Client: The target is FliS, a flagellar secretion chaperone from Eubacteriales. Its sequence is: MLENPYQQYKQISIMTASPGELTLMLYDGCLKQIGLANKFIDSHEKKNIALQKAQAILTELMSTLDMDYEISYNLFHMYEFIFRLLVHANIKNSKEDLDHASALLSDLRQAWAETVNKHRRGLHNDE

My starting design, a 65-residue minibinder, is: MSSRLDRRYFRFLEREYPNMSDEDKEEAVRRFAKLRKNGKSMSPEELREHMREFSEFMDRALARA

The two are predicted to dock like this:
Amino acid sequence: MLENPYQQYKQISIMTASPGELTLMLYDGCLKQIGLANKFIDSHEKKNIALQKAQAILTELMSTLDMDYEISYNLFHMYEFIFRLLVHANIKNSKEDLDHASALLSDLRQAWAETVNKHRRGLHNDE
Amino acid sequence: MSSRLDRRYFRFLEREYPNMSDEDKEEAVRRFAKLRKNGKSMSPEELREHMREFSEFMDRALARA
């Protein structure tokens, strides 16, 4: 007997998120770390830790790409450019580079979220 | 071999980095192919190091442009 189907659905969704949902989760994690680096710009130690984590998430995103698809080349270079902005921001303590990286990643996230939501809206609730 | 993917990436570089020399575009293609071929066998730390090297190469290539 299922005591709480809504809670069971949430657990399954977290553990078995679709590739698009996993990508959104990685974007959110990366944006969080860039935001922390921006917040802690005056603490080299905290800023550096946050940026190393953001870089690790970017390499994870790169490792998920299937290079048999043309969009993957676009995404690789978007991720690479953001990676380079974070390297430069860390060396130069540049909030401008952090803001630029955050804006680009936010645009990517919005585009992916709209695609995921568009597919979900295409599935009507059969209640 | 991987010439179709290499040509597609080279054309992408022509569009996105029009001022990068052909020599540097070819080097980017070689580095990307090596990363693509070996990336699944790399640890997370190795992958980040390879991406740092790629980023340093890109910085130099764009500075030459």
């Amino acid at each position: 007997m299922l005591e709480n189907p809504y809670q069971q659905y949430k657990q399954i969704s977290i553990m078995t998120a679709s590739p698009g949902e996993l990508t959104l989760m990685l974007y959110d994690g990366c944006l969080k770390q860039i935001g922390l680096a921006n917040k802690f710009i005056d603490s080299h130690e905290k800023k550096n830790i946050a940026l190393q984590k953001a870089q690790a998430i970017l390499t994870e995103l790169m490792s998920t790409l299937d290079m048999d698809y043309e969009i993957s080349y676009n995404l690789f270079h978007m991720y690479e450019f953001i990676f380079r902005l974070l390297v430069h921001a860390n060396i130069k303590n540049s909030k401008e580079d952090l803001d630029h990286a955050s804006a680009l990643l936010s645009d990517l996230r919005q585009a992916w979220a709209e695609t995921v939501n568009k597919h979900r809206r295409g599935l009507h609730n059969d209640e | 071999m991987s010439s179709r993917l290499d040509r597609r990436y080279f054309r992408f570089l022509e569009r996105e980095y029009p001022n990068m020399s052909d020599e540097d575009k070819e080097e980017a293609v070689r580095r990307f192919a090596k990363l693509r071929k070996n990336g699944k066998s790399m640890s997370p730390e190795e992958l980040r190091e390879h991406m740092r090297e790629f980023s340093e190469f890109m910085d130099r290539a764009l500075a030459r442009a």

Where does it sit?

Consultant: On a mostly helical surface running from the target's Q52 to H88, with M67 and D68 in a loop. Nothing here has been made or tested; structures and binding effects alike are predictions. Each step makes replacements in the template, the best binder so far.

Client: Can you tell me whether Y9->Q improves or worsens binding?

Consultant: It greatly worsens predicted binding. Y9, in the binder's first helix, lies against the target's Y73 and H77 and hydrogen-bonds to the latter. With glutamine no reliable pose emerges, suggesting that the aromatic ring matters.

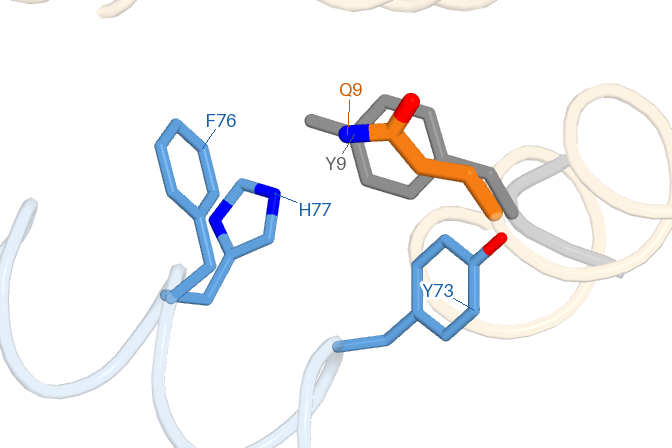
Y9->Q overlaid on the earlier pose near the target's Y73, F76 and H77, with the old side chain gray, the new orange and target residues blue. Only one of the repeated predictions is pictured each time, with dashes for its possible hydrogen bonds; the description keeps to bonds found in a majority of the models.

Client: What do R8->S, E16->K and M58->F do together?

Consultant: They sharply weaken predicted binding, leaving the pose uncertain. In the template, R8 forms a salt bridge with the target's E70, M58 meets its R84, and E16 has no steady contact. Losing the bridge may contribute, but no replacement is isolated.

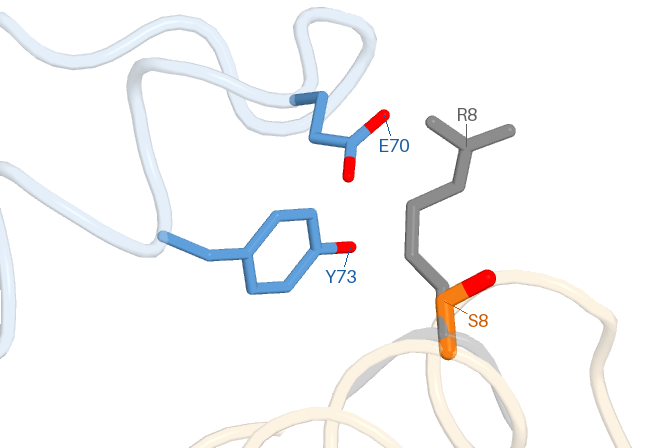
R8->S overlaid on the earlier pose, beside the target's E70 and Y73.

Client: Do F54->N, S55->I and M58->Y reduce affinity?

Consultant: Yes, predicted affinity falls steeply, with no dependable pose. In the binder's third helix, F54 covers the target's F76 and E80, while S55 and M58 adjoin its R84. Removing one ring while enlarging nearby residues may spoil the fit.

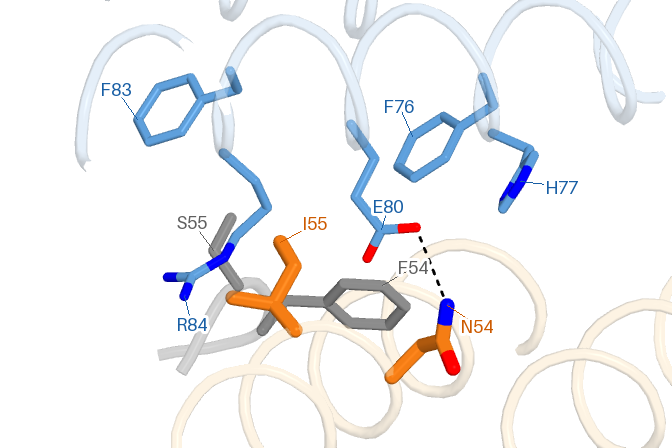
S55->I and F54->N near the target's F76, E80 and R84.

Client: Is it true that Y9->F, L47->E and R48->K would leave binding unaffected?

Consultant: No, predicted binding drops heavily, and the binder cannot be placed reliably. Phenylalanine lacks the hydroxyl Y9 offers the target's H77. In the third helix, L47 meets the target's T59, and R48 its Q55 and A56. Glutamate might be repelled by the target's nearby E60.

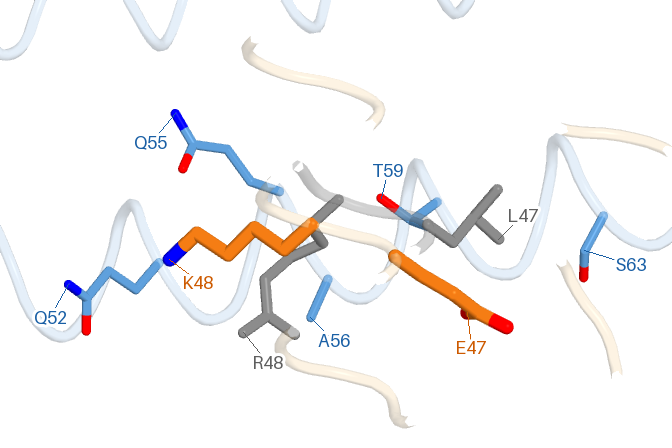
R48->K and L47->E near the target's Q55, A56 and T59.

Client: Imagine the template with only R8->D. How would its affinity compare?

Consultant: Much lower, by prediction. Aspartate still touches the target's Y73, but the salt bridge to E70 disappears. Putting a negative charge near that glutamate probably adds repulsion.

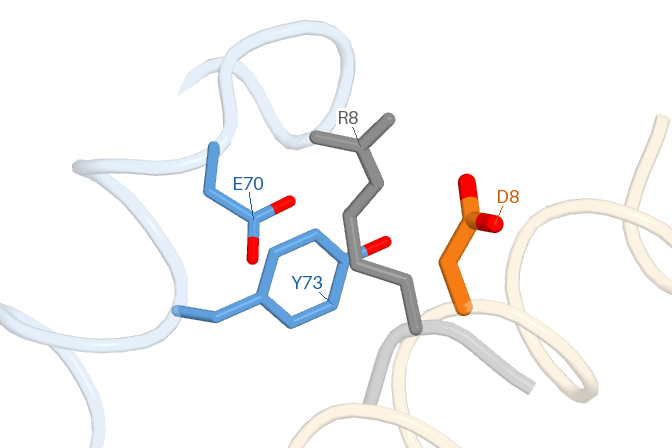
R8->D beside the target's E70 and Y73.

Client: Do R36->W, R48->V and F54->K improve or worsen binding?

Consultant: Neither; they look neutral in the prediction, though the pose shifts. In the second helix, W36 extends arginine's contact with the target's M67 to S72, Y73 and F76. V48 leaves the target's Q55 and A56 for F83, and K54 gives up F76 but forms a salt bridge with E80. Gains and losses may cancel, and the template stays.

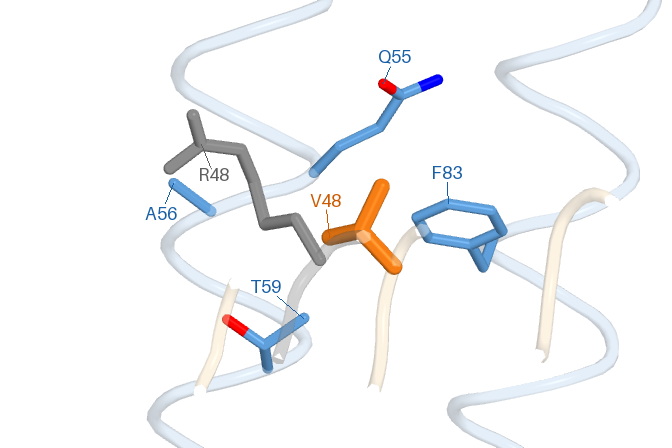
R48->V among the target's Q55, A56, T59 and F83.

Client: What do F12->T, F32->I and L47->T do to binding?

Consultant: They weaken it severely in the prediction, and no convincing pose remains. F12, in the first helix, spans the target's Y73, N74 and H77; F32, in the second, covers its M67 and F76; L47 meets its T59. Smaller, branched side chains probably leave gaps.

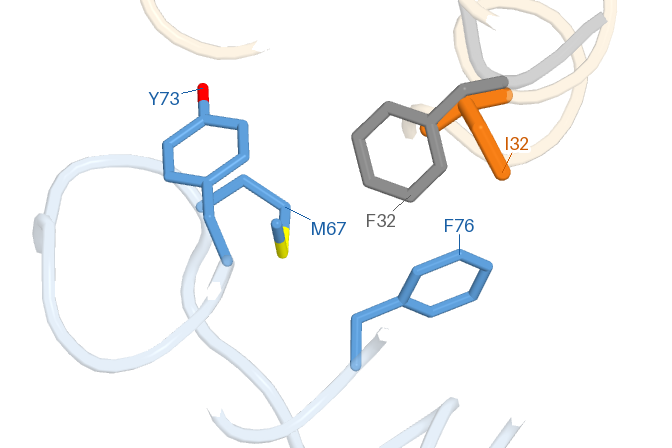
F32->I overlaid on the earlier pose, near the target's M67, Y73 and F76.

Client: Do F12->I, R15->Q and L35->I reduce affinity?

Consultant: Yes, predicted affinity decreases greatly. I12 keeps phenylalanine's partners, but position 15 loses its faint touch on the target's E70, and I35, in the second helix, only grazes the target's F76, where leucine rests. The binder's Y17 also loses its hydrogen bond to the target's H77. Looser packing may be responsible.

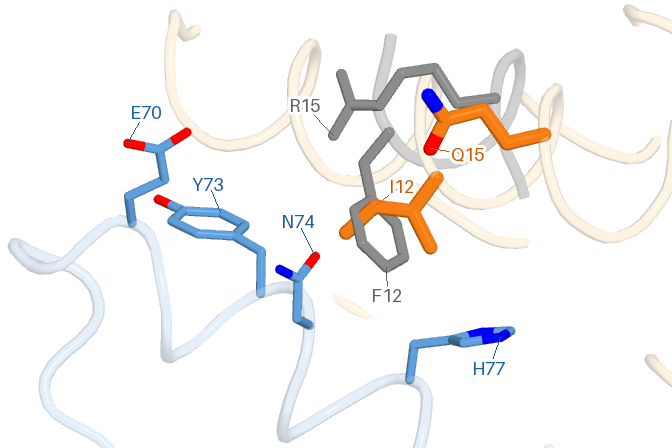
F12->I and R15->Q near the target's E70, Y73, N74 and H77.

Client: Would F12->N, R48->E and D59->L leave binding unaffected?

Consultant: No, computed binding drops a long way. N12 retains only a glancing contact with the target's H77, and E48 moves to its T59 and F83. In the third helix, L59 touches the target's V87 and H88 but forfeits aspartate's salt bridge to R84 and hydrogen bond to H88. Either the lost ring or the lost polar links could matter.

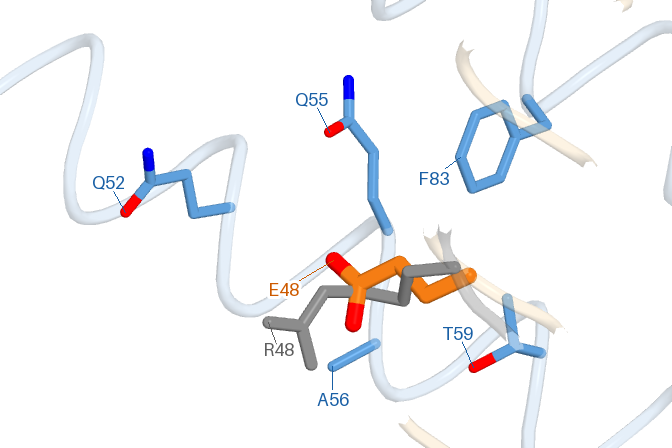
R48->E among the target's Q55, A56, T59 and F83.

Client: Imagine a version differing only by L35->F. How would it compare?

Consultant: It has higher predicted affinity and becomes the template. Phenylalanine keeps leucine's contact with the target's F76 and also reaches M62. The larger ring probably fills this hydrophobic patch better.

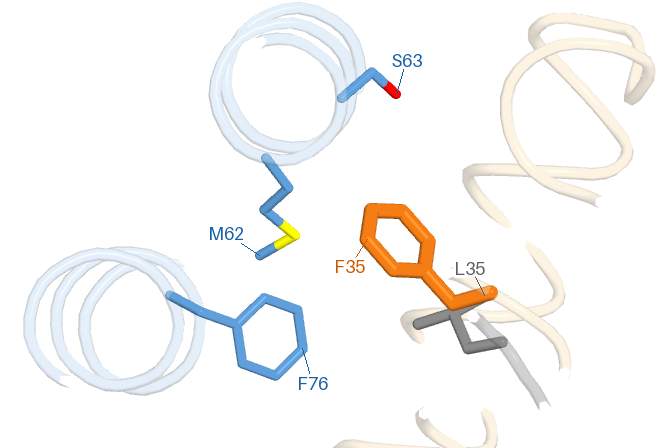
L35->F beside the target's M62, S63 and F76.

Client: Do R8->Y, F12->W and F54->L improve or worsen binding?

Consultant: They worsen predicted binding greatly, leaving no trustworthy pose. In this template, R8 hydrogen-bonds to the backbone of the target's D68, F12 spans its Y73, N74 and H77, and F54 covers its F76, H77 and E80. Larger rings may crowd the first helix while leucine covers less.

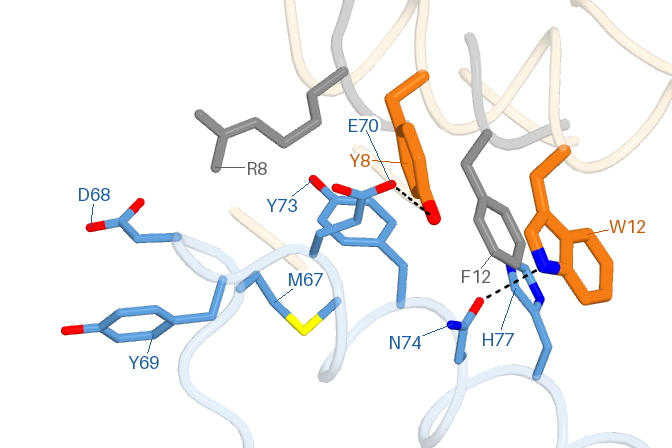
R8->Y and F12->W near the target's D68, Y73, N74 and H77.

Client: What does R48->K do by itself?

Consultant: It weakens predicted binding. Arginine lies along the target's Q52 and Q55; lysine hydrogen-bonds to that Q52 and touches Q55, A56 and F83. These contacts do not explain the decline.

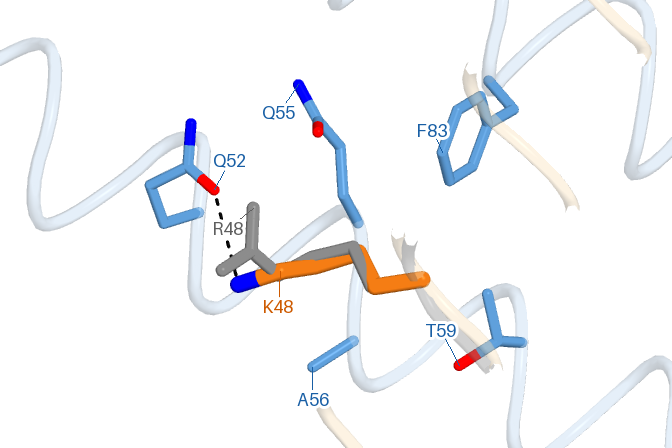
R48->K among the target's Q52, Q55, A56 and F83.

Client: Do R4->K, R36->D and R48->A reduce affinity?

Consultant: Yes, expected affinity falls sharply. In the first helix, K4 loses arginine's salt bridge to the target's D68. D36 no longer holds the target's M67, and A48 merely brushes its T59 and F83. These shorter side chains probably lack reach.

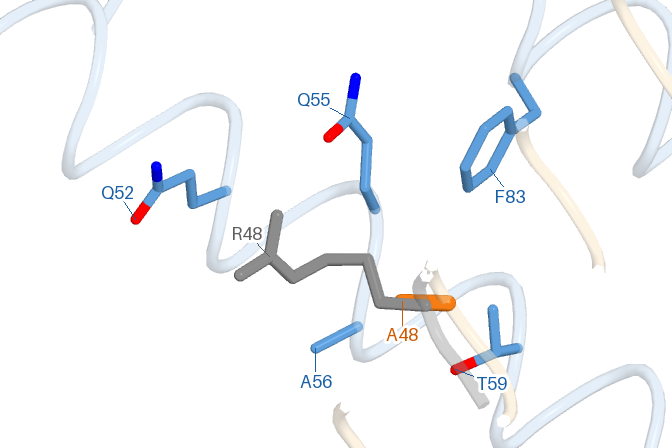
R48->A near the target's Q52, Q55, T59 and F83.

Client: Is it true that Y17->F and K40->Y would leave binding unaffected?

Consultant: No, predicted binding drops greatly. F17, in a binder loop, still touches the target's H77 but cannot hydrogen-bond to it. Y40, in the second helix, loses lysine's light touch on the target's S63. The missing hydroxyl is a plausible cause, though not isolated.

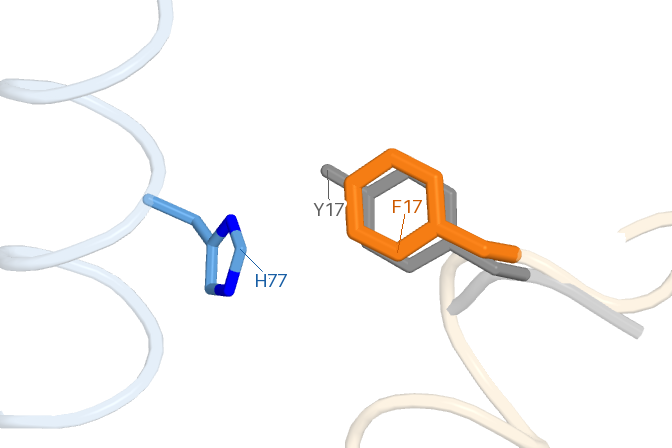
Y17->F beside the target's H77.

Client: Imagine only L47->I. How would affinity compare?

Consultant: Far lower in the prediction, with no reliable pose. Leucine rests against the target's T59. Isoleucine is equally hydrophobic but branches nearer the backbone, which may suit this helical position poorly.

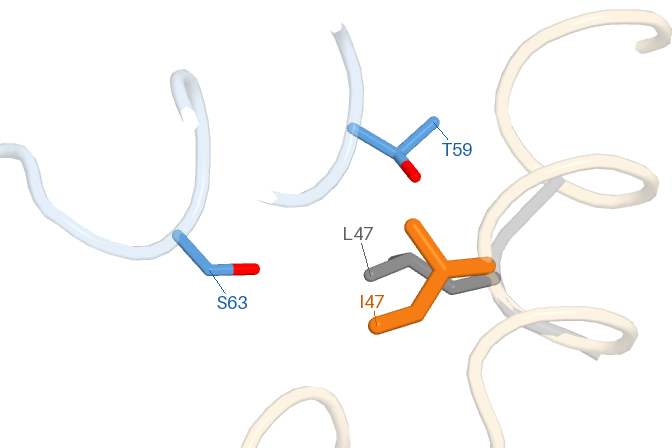
L47->I overlaid on the earlier pose, near the target's T59 and S63.

Client: Do R8->K and R48->V improve or worsen binding?

Consultant: They improve predicted binding, and both join the template. K8 preserves the contact with the target's Y73 and the hydrogen bond to its D68 backbone. V48 trades the target's Q52 for A56 while keeping Q55, and the binder's F35 slips off the target's F76. Compact valine may suit that small alanine, but neither replacement earns credit alone.

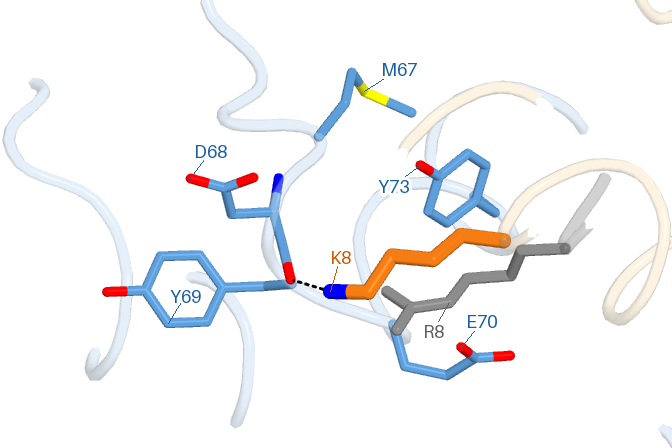
R8->K near the target's D68, E70 and Y73.

Client: What do L5->P, L47->R and R52->Q do to binding?

Consultant: They strengthen predicted binding, and all are kept. P5, early in the first helix, retains leucine's contact with the target's M67. R47 still meets the target's T59 and adds a salt bridge to E60. The binder's Q52 hydrogen-bonds to the target's Q55 and rests against F83, both of which arginine only grazes. K8 also pairs with the target's E70, although the links to its D68 and Y9's hydrogen bond disappear. The new polar contacts may outweigh those losses.

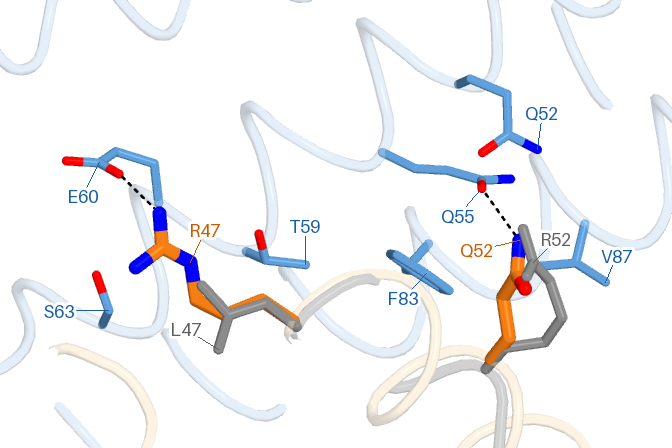
R52->Q and L47->R near the target's Q55, T59, E60 and F83.

Client: Which design is best overall?

Consultant: That one, predicted to bind far better than the start, with a confidently modelled interface. It carries L5->P, R8->K, L35->F, L47->R, R48->V and R52->Q: MSSRPDRKYFRFLEREYPNMSDEDKEEAVRRFAKFRKNGKSMSPEERVEHMQEFSEFMDRALARA

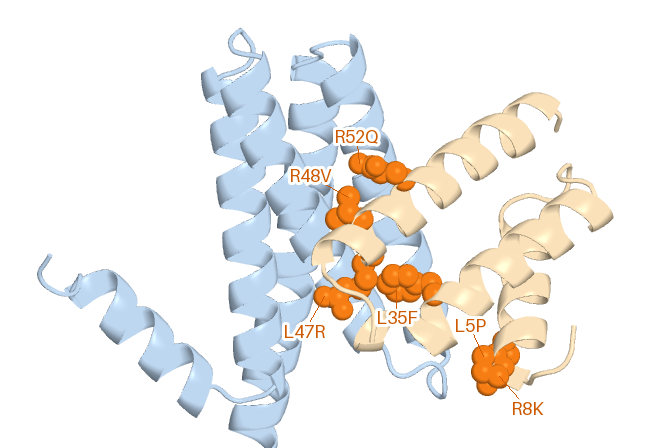
The final complex, with the target pale blue, the binder pale orange and side chains differing from the start as orange spheres.

Client: What does this target want from a binder?

Consultant: The predictions favor an aromatic core: binder Y9, F12, Y17 and F32 over the target's M67, Y73, F76 and H77, with F35 against its M62. The binder's M51 adds hydrophobic cover over the target's M62 and F83, and V48 sits beside its A56.

Around that core they favor complementary polar groups: K8 facing the target's E70, R47 facing its E60, D59 facing its R84 and H88, and glutamine at binder position 52 facing its Q55.

They argue against aspartate at binder position 8, glutamine at 9, isoleucine at 47 and lysine at 48. Replacing F12 or removing Y17's hydroxyl also looks risky, though those replacements appear only in combinations. Neither chemical similarity nor extra contacts guarantees better predicted binding.